Researcher: How does the starting design, an 83-residue minibinder, sit on its target, a DUF5063 domain-containing protein from Metabacillus?

Target: MKAGYLEKMYVKEAEAFLNKASEYCHLIENFSVFSESDKVINLLKTISSLYAAALTLPESNLAEEEITALDFALPDINLGDMANYWALFDPYTYEEPVACSLNDDLQDIYRDVKEGILLFQNYRKSEATWHWKFTFESHWGQHALQAMRVLHGAVGAER

Starting design: MRSREEKLRFLKLYLENLDQKYERNRGSEGLGERIERDGREFRRVAERMLERGEISRADYEKALEIEDELAEKYRERYERDRR

Folding the sequences together gives this model.
């Protein structure tokens, strides 16, 4: 029967995302090693690649086993004054801008993405794929867009 | 039906992640603003699910109730810690 080895059904797209997720998480985990100018460019490159990979994630069935939030260390990120900005969450509704943090955006992306990496590495590939796609659509995808908008401006300001 | 179950599991996970995030940042400057920002974002996610028919009105109201209790839990602790 074609469904006997379900974990094999998520090979190319899920592995492509895993590679980009690992690159992002590595950058965040080693953030202090990079120069300030390299941080902005590397963040922008890595987040955009991660976003693009998320768009190609396959649909996946939620596993029978409940997914609960994992507790793991979040890297310390401090981008100083550049981190604080204002944003609108809904471009189609007039509302007051909301105070946001690039440091917070990067940690939110890291948490959602890393949680899926841990599931994937623990042979729960279907659950990892579900987690990445659902959290992309409802949480970290928006944070990624906001982060890229701010990072783009930071590159332009240096010129 | 299956889509509804998946959406509810996502909302549950979202709230658990907020709880852990707030616990890790107890006593930090700006936690109050973070609670307000993240709560607003959560409410918009749930509202969109309701508008799309992905969850029921009862599901939506329960999710907002839990988020409100979570936000109040950490807002009260934050105010006491600043004294």
């Amino acid at each position: 029967m074609k469904a006997g080895y379900l974990e094999k059904m998520y090979v190319k797209e899920a592995e492509a995302f895993l590679n980009k997720a690992s690159e992002y998480c590595h950058l965040i985990e080693n953030f202090s090693v990079f120069s300030e100018s390299d941080k902005v460019i590397n963040l922008l490159k890595t987040i955009s690649s991660l976003y693009a990979a998320a768009l190609t994630l396959p649909e996946s069935n939620l596993a029978e086993e409940e997914i609960t939030a994992l507790d793991f260390a979040l890297p310390d990120i401090n981008l100083g004054d550049m981190a604080n900005y204002w944003a609108l969450f809904d471009p189609y509704t007039y509302e007051e801008p909301v105070a946001c943090s690039l440091n917070d955006d990067l940690q939110d992306i890291y948490r959602d993405v890393k949680e899926g990496i841990l599931l994937f590495q623990n042979y729960r590939k279907s659950e990892a794929t579900w987690h990445w796609k659902f959290t992309f659509e409802s949480h970290w995808g928006q944070h990624a867009l906001q982060a890229m908008r701010v990072l783009h401006g930071a590159v332009g300001a240096e010129r | 039906m299956r889509s509804r179950e998946e959406k509810l599991r996502f909302l549950k996970l979202y709230l658990e992640n907020l709880d852990q995030k707030y616990e890790r940042n107890r006593g930090s400057e700006g936690l109050g603003e973070r609670i307000e920002r993240d709560g607003r974002e959560f409410r918009r996610v749930a509202e969109r699910m309701l508008e799309r028919g992905e969850i029921s009105r009862a599901d939506y109201e329960k999710a907002l109730e839990i988020e409100d209790e979570l936000a109040e839990k950490y807002r009260e602790r934050y105010e006491r810690d600043r004294r």

Modeller: These structures and binding effects are computed, not measured, and may be mistaken. The binder presents two helices. On helix 1, Phe10 rests against the target's Phe134, Thr135 and Ser138, while Lys21 forms salt bridges with the target's Asp104 and Asp108. Helix 2 reaches the target's Phe89, Val98 and His143.

Researcher: What do the mutations R34F and E41L do in the first round?

Modeller: They rank worse than the start, which remains the running best. On helix 2, Arg34 only grazes the target's Asp104, and Glu41 hydrogen-bonds to its His143. Leucine cannot make that bond, but the variant has no reliable placement, and either mutation could be responsible.

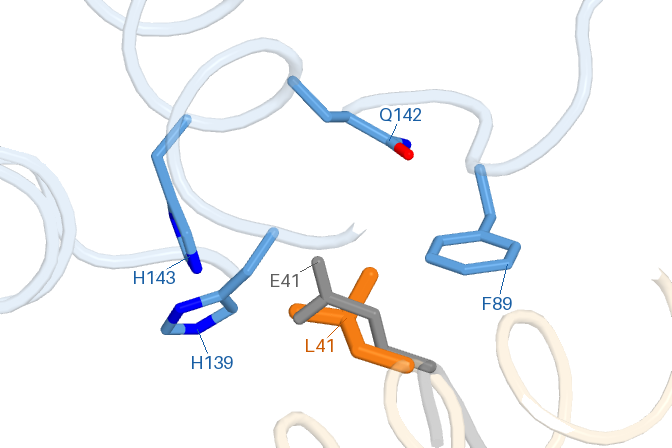
E41L near the target's Phe89 and His143, with the old side chain gray, the new one orange and target residues blue. Dashes in these pictures mark polar contacts in a single prediction; the text counts only contacts that most of the models share.

Researcher: And V45H alone?

Modeller: It also ranks worse. Val45, on helix 2, lies against the target's Ser138. A larger, polar ring may fit poorly there, though the new pose is too uncertain to tell.

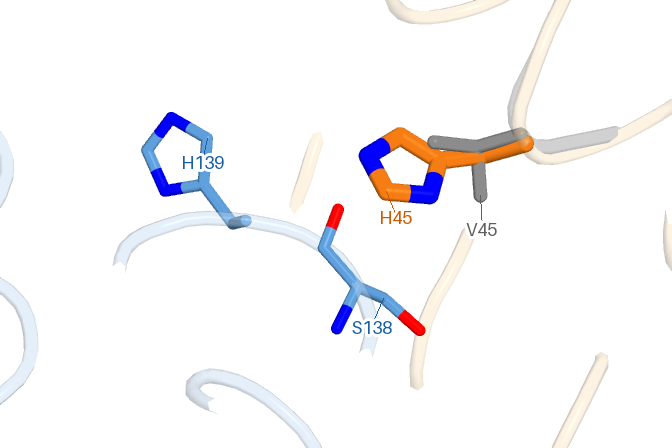
V45H, overlaid on the earlier pose, near the target's Ser138 and His139.

Researcher: How about R9K with F10Q, on helix 1?

Modeller: The start ranks better than this pair. Arg9 touches the target's Leu62 and hydrogen-bonds to its Ala63 backbone. Lysine has less reach, and glutamine gives up Phe10's aromatic contact with the target's Phe134. Either might explain why no dependable pose emerges.

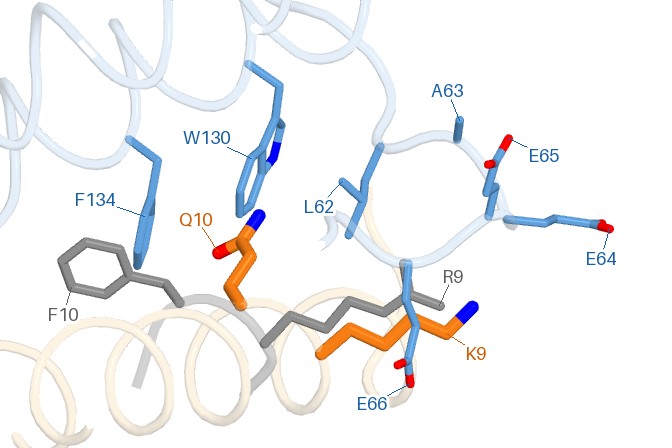
R9K and F10Q near the target's Leu62, Ala63 and Phe134.

Researcher: What happens with Q20M and E41Q?

Modeller: The result ranks worse. Gln20, on helix 1, hydrogen-bonds to the target's Arg111, which methionine is poorly equipped to do. Gln41 could still bond to the target's His143 but lacks glutamate's charge. The placement is uncertain, and the effects cannot be separated.

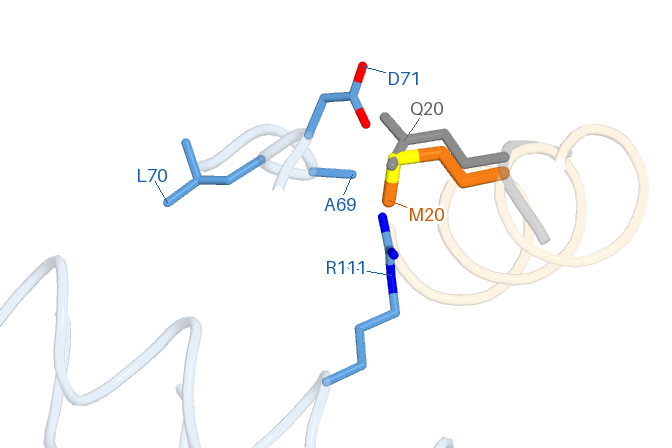
Q20M, overlaid on the earlier pose, near the target's Ala69 and Arg111.

Researcher: And K12Y with Q20H?

Modeller: Together they rank worse. Tyrosine cannot keep the salt bridge from Lys12, on helix 1, to the target's Glu66, and histidine may not reproduce Gln20's bond to Arg111. Without a trustworthy pose, these are only possibilities.

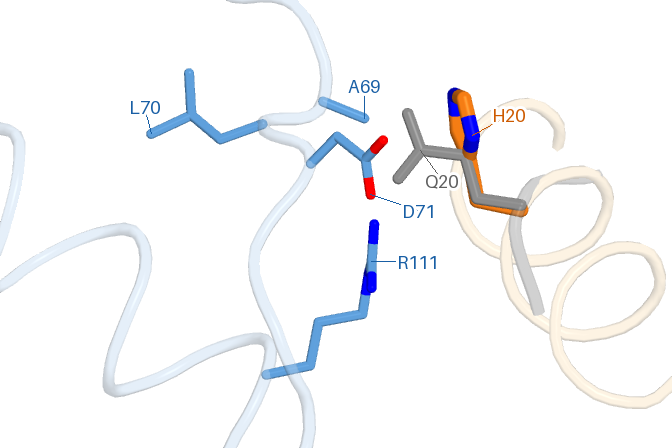
Q20H, overlaid on the earlier pose, near the target's Ala69 and Arg111.

Researcher: Where do R9M and Q20E land?

Modeller: They rank worse than the start. Methionine cannot donate Arg9's hydrogen bond to the target's backbone. Glu20 might in principle pair with the target's Arg111, but no convincing pose supports that.

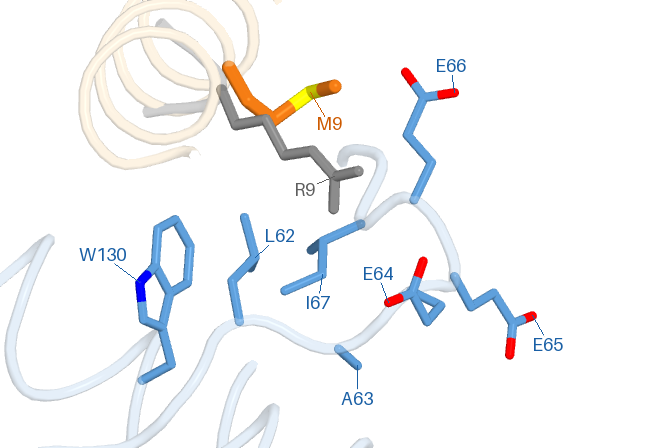
R9M, overlaid on the earlier pose, near the target's Leu62 and Ala63.

Researcher: Suppose F10Q is combined with E41Q?

Modeller: That combination ranks worse too, and its position on the target is unresolved. It removes the ring beside the target's Phe134 and the charge beside its His143. Neither mutation appears alone, so the blame stays open.

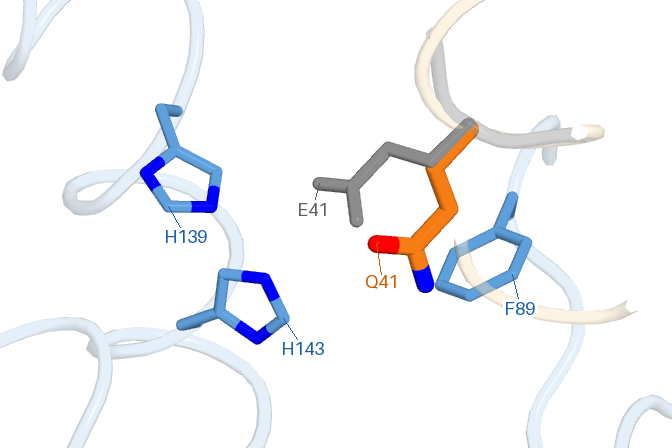
E41Q, overlaid on the earlier pose, near the target's Phe89 and His143.

Researcher: What about E16F?

Modeller: It ranks worse. Glu16, on helix 1, hydrogen-bonds to the backbone of the target's Ala69. Phenylalanine's side chain cannot, which is a plausible cause, although the pose is unreliable.

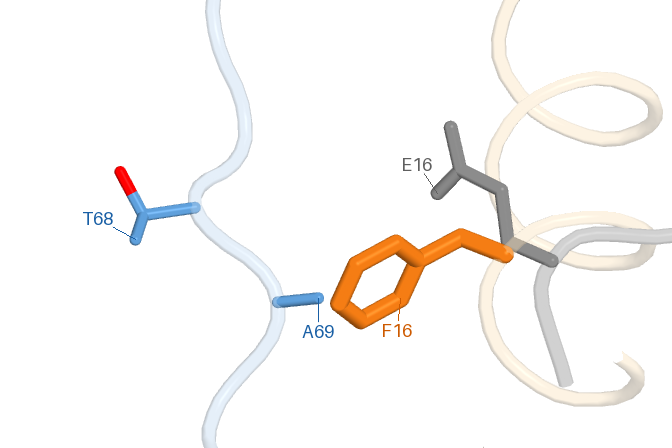
E16F near the target's Thr68 and Ala69.

Researcher: And K21M with R37E?

Modeller: This round ranks worse, leaving the start as the running best. Lys21 pairs with the target's Asp104 and Asp108, and Arg37, on helix 2, with Asp104. Neutralizing one and reversing the other probably suits this acidic patch badly, and no clear pose results.

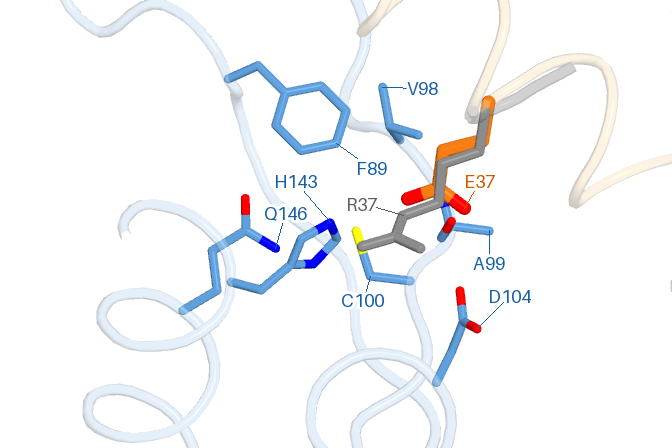
R37E, overlaid on the earlier pose, near the target's Val98, Cys100 and Asp104.

Researcher: How do G30S and E51R fare?

Modeller: They rank better, and both enter the running best. Neither helix 2 position touches the target consistently, before or after, although Arg34 gains a salt bridge to the target's Asp104. Serine may steady the helix, or the added positive charge may help; the contacts do not explain it directly.

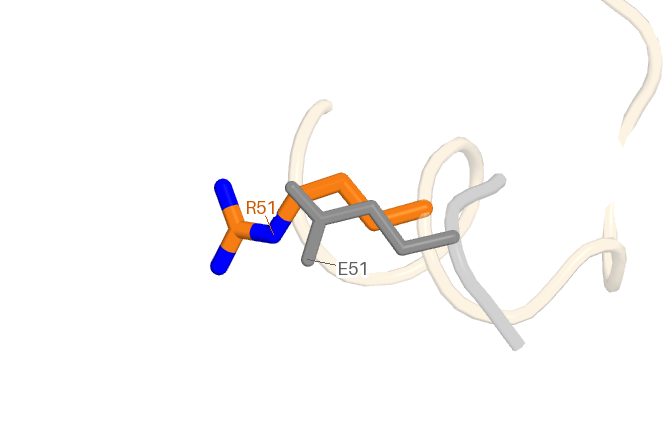
E51R, with no target residue close enough to be drawn.

Researcher: On that design, what do M1I and R44K do?

Modeller: They rank far worse and are dropped. Met1, at the binder's tip, only brushes the target's Glu59. Arg44, on helix 2, rests on the target's Phe89 and pairs with its Glu95. Lysine keeps the charge but lacks arginine's flat end, which might suit the ring. With paired mutations and a doubtful pose, that is tentative.

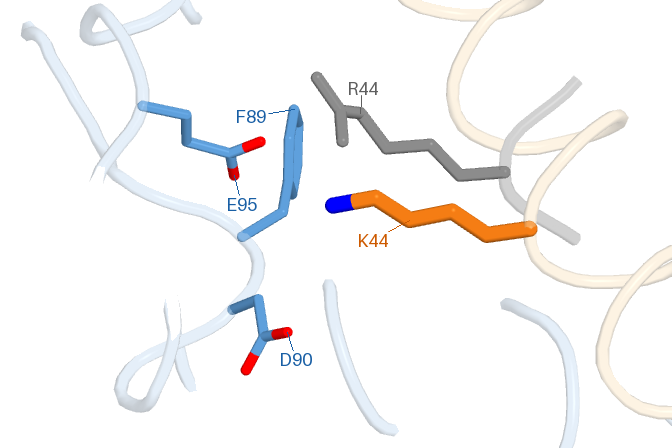
R44K near the target's Phe89, Asp90 and Glu95.

Researcher: And Q20A by itself?

Modeller: Against the running best, it ranks worse. Alanine cannot hydrogen-bond to the target's Arg111, and the pose becomes uncertain. Together with the other replacements here, this suggests that glutamine's length and neutral amide suit the spot.

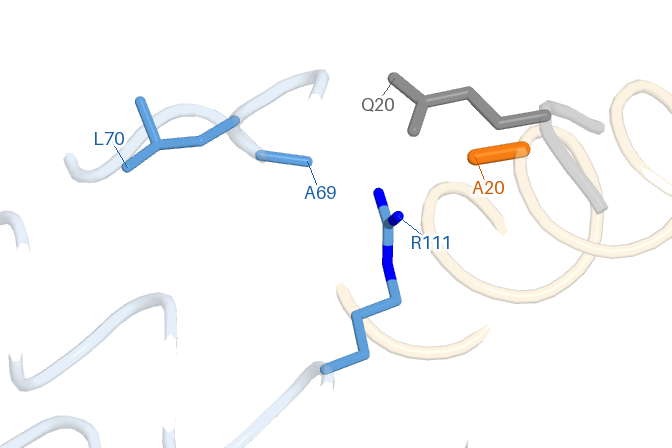
Q20A near the target's Ala69 and Arg111.

Researcher: What comes of E33R with R44Y?

Modeller: This pair ranks better and joins the running best. Tyr44 gives up the salt bridge to the target's Glu95 but lies against its Phe89 and Asp90, so a flat surface may matter more than charge here. On helix 2, Arg33 lightly touches the target's Ala99, where Glu33 had no lasting contact, and Arg40 gains a hydrogen bond to the target's Glu96 backbone. The credit cannot be divided between the mutations.

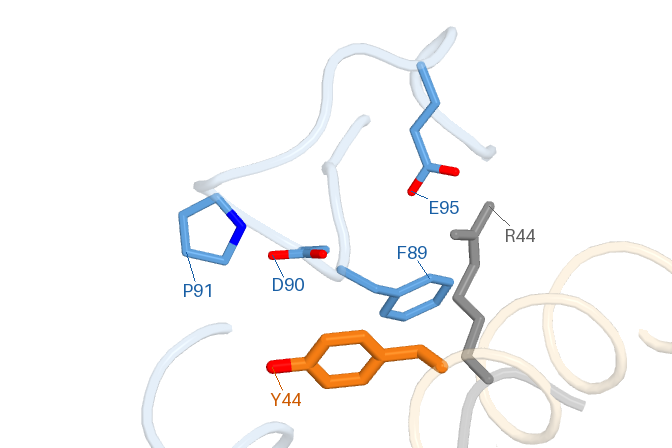
R44Y near the target's Phe89, Asp90 and Glu95.

Researcher: From there, how about R34Q and R37M?

Modeller: They rank worse, so both arginines stay. Gln34 loses the salt bridge to the target's Asp104. Arg37 now touches the target's Phe89, Val98 and Cys100, pairs with Asp105 and hydrogen-bonds to His143, whereas methionine keeps only Cys100. A new bond from the binder's Asn17 to the target's Glu115 apparently does not compensate.

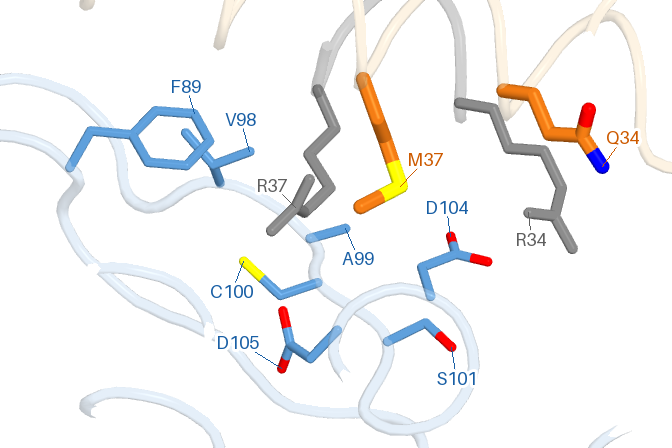
R37M and R34Q near the target's Cys100, Asp104 and Asp105.

Researcher: And R40E?

Modeller: The reversal ranks worse. Glu40 still touches the target's Phe89 and Val98, but loses the Glu96 backbone bond and brings negative charge close to Glu95, a likely penalty. The binder's Val45 also loses contact with the target's Ser138.

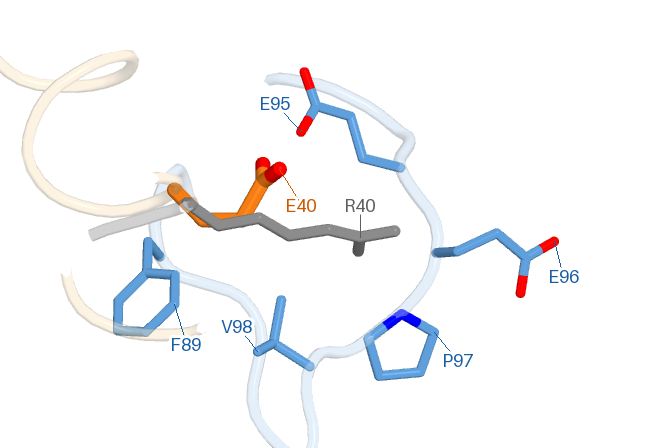
R40E near the target's Phe89, Glu95, Glu96 and Val98.

Researcher: What about R37M with E41D?

Modeller: That ranks far worse, and no credible pose remains. Glu41 touches the target's Phe89 and, like Arg37, hydrogen-bonds to its His143. Methionine lacks arginine's charge and donors, and aspartate may fall short, so both links to that histidine could be lost together.

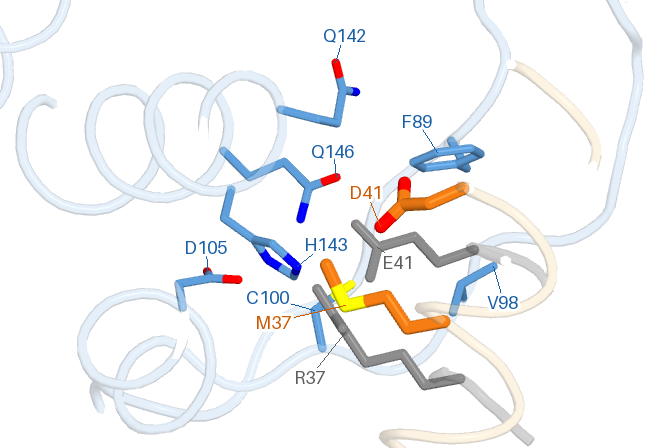
R37M and E41D near the target's Phe89, Asp105 and His143.

Researcher: And N17Y, on helix 1?

Modeller: It ranks far better and becomes the running best. Asn17 touches and hydrogen-bonds to the target's Arg111. Tyrosine instead nestles among Ile67, Asp112, Thr135 and His139, hydrogen-bonding to Asp112 and His139. Its ring probably fills space that asparagine cannot, while its hydroxyl suits the polar neighbors. The pose also shifts: Arg9 gains a bond to the target's Leu62 backbone and Phe10 reaches its Leu62 and Glu137, while the binder's Glu6 and Lys7 lose their contacts with Leu62 and Phe134, respectively.

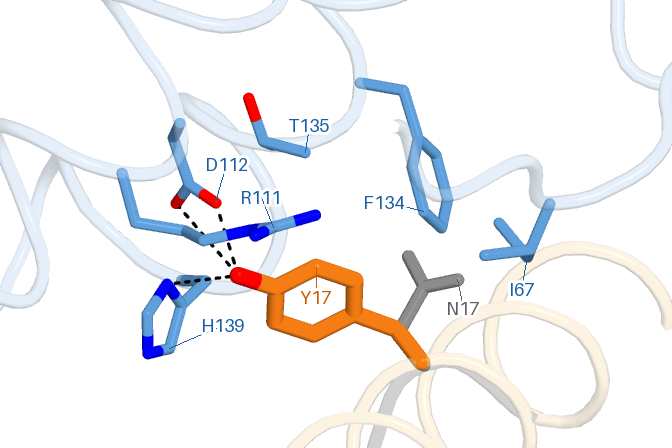
N17Y, with the old binder overlaid on the new pose, near the target's Ile67, Asp112, Thr135 and His139.

Researcher: Which design is best overall?

Modeller: The one carrying N17Y, G30S, E33R, R44Y and E51R. It ranks far better than the start, with a confidently predicted interface.

Final design: MRSREEKLRFLKLYLEYLDQKYERNRGSESLGRRIERDGREFRYVAERMLRRGEISRADYEKALEIEDELAEKYRERYERDRR

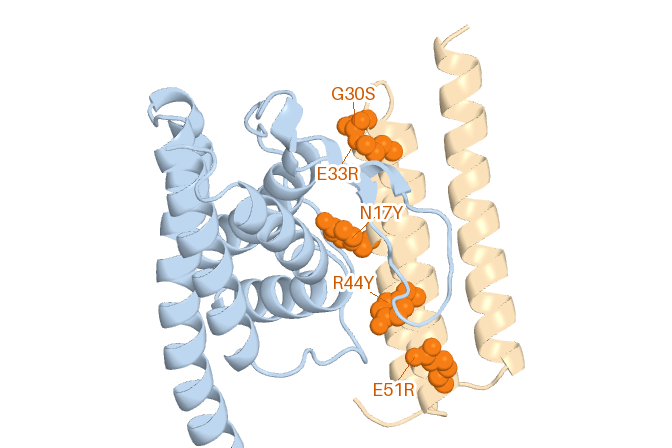
The whole final complex, target pale blue and binder pale orange, with side chains that differ from the start as orange spheres.

Researcher: So what does this target want from a binder?

Modeller: On helix 1, the predictions favor tyrosine at 17, reaching the target's Asp112 and His139; this is the only gain traced to a single mutation. Nearby, hydrophobic Phe10 and Leu13 cover the target's Leu62 and Phe134, while Arg9 and Gln20 hydrogen-bond to its loop backbone.

They also favor positive side chains at 21, 33 and 34, facing the target's Asp104 and Asp108. Around the target's Phe89, they favor arginines at 37 and 40, glutamate at 41 and tyrosine at 44, though most of that evidence comes from paired mutations.

What they disfavor is negative charge at 40, stripping positive charge from beside the acidic patch, and replacing Glu16 with phenylalanine, Gln20 with alanine or Val45 with histidine.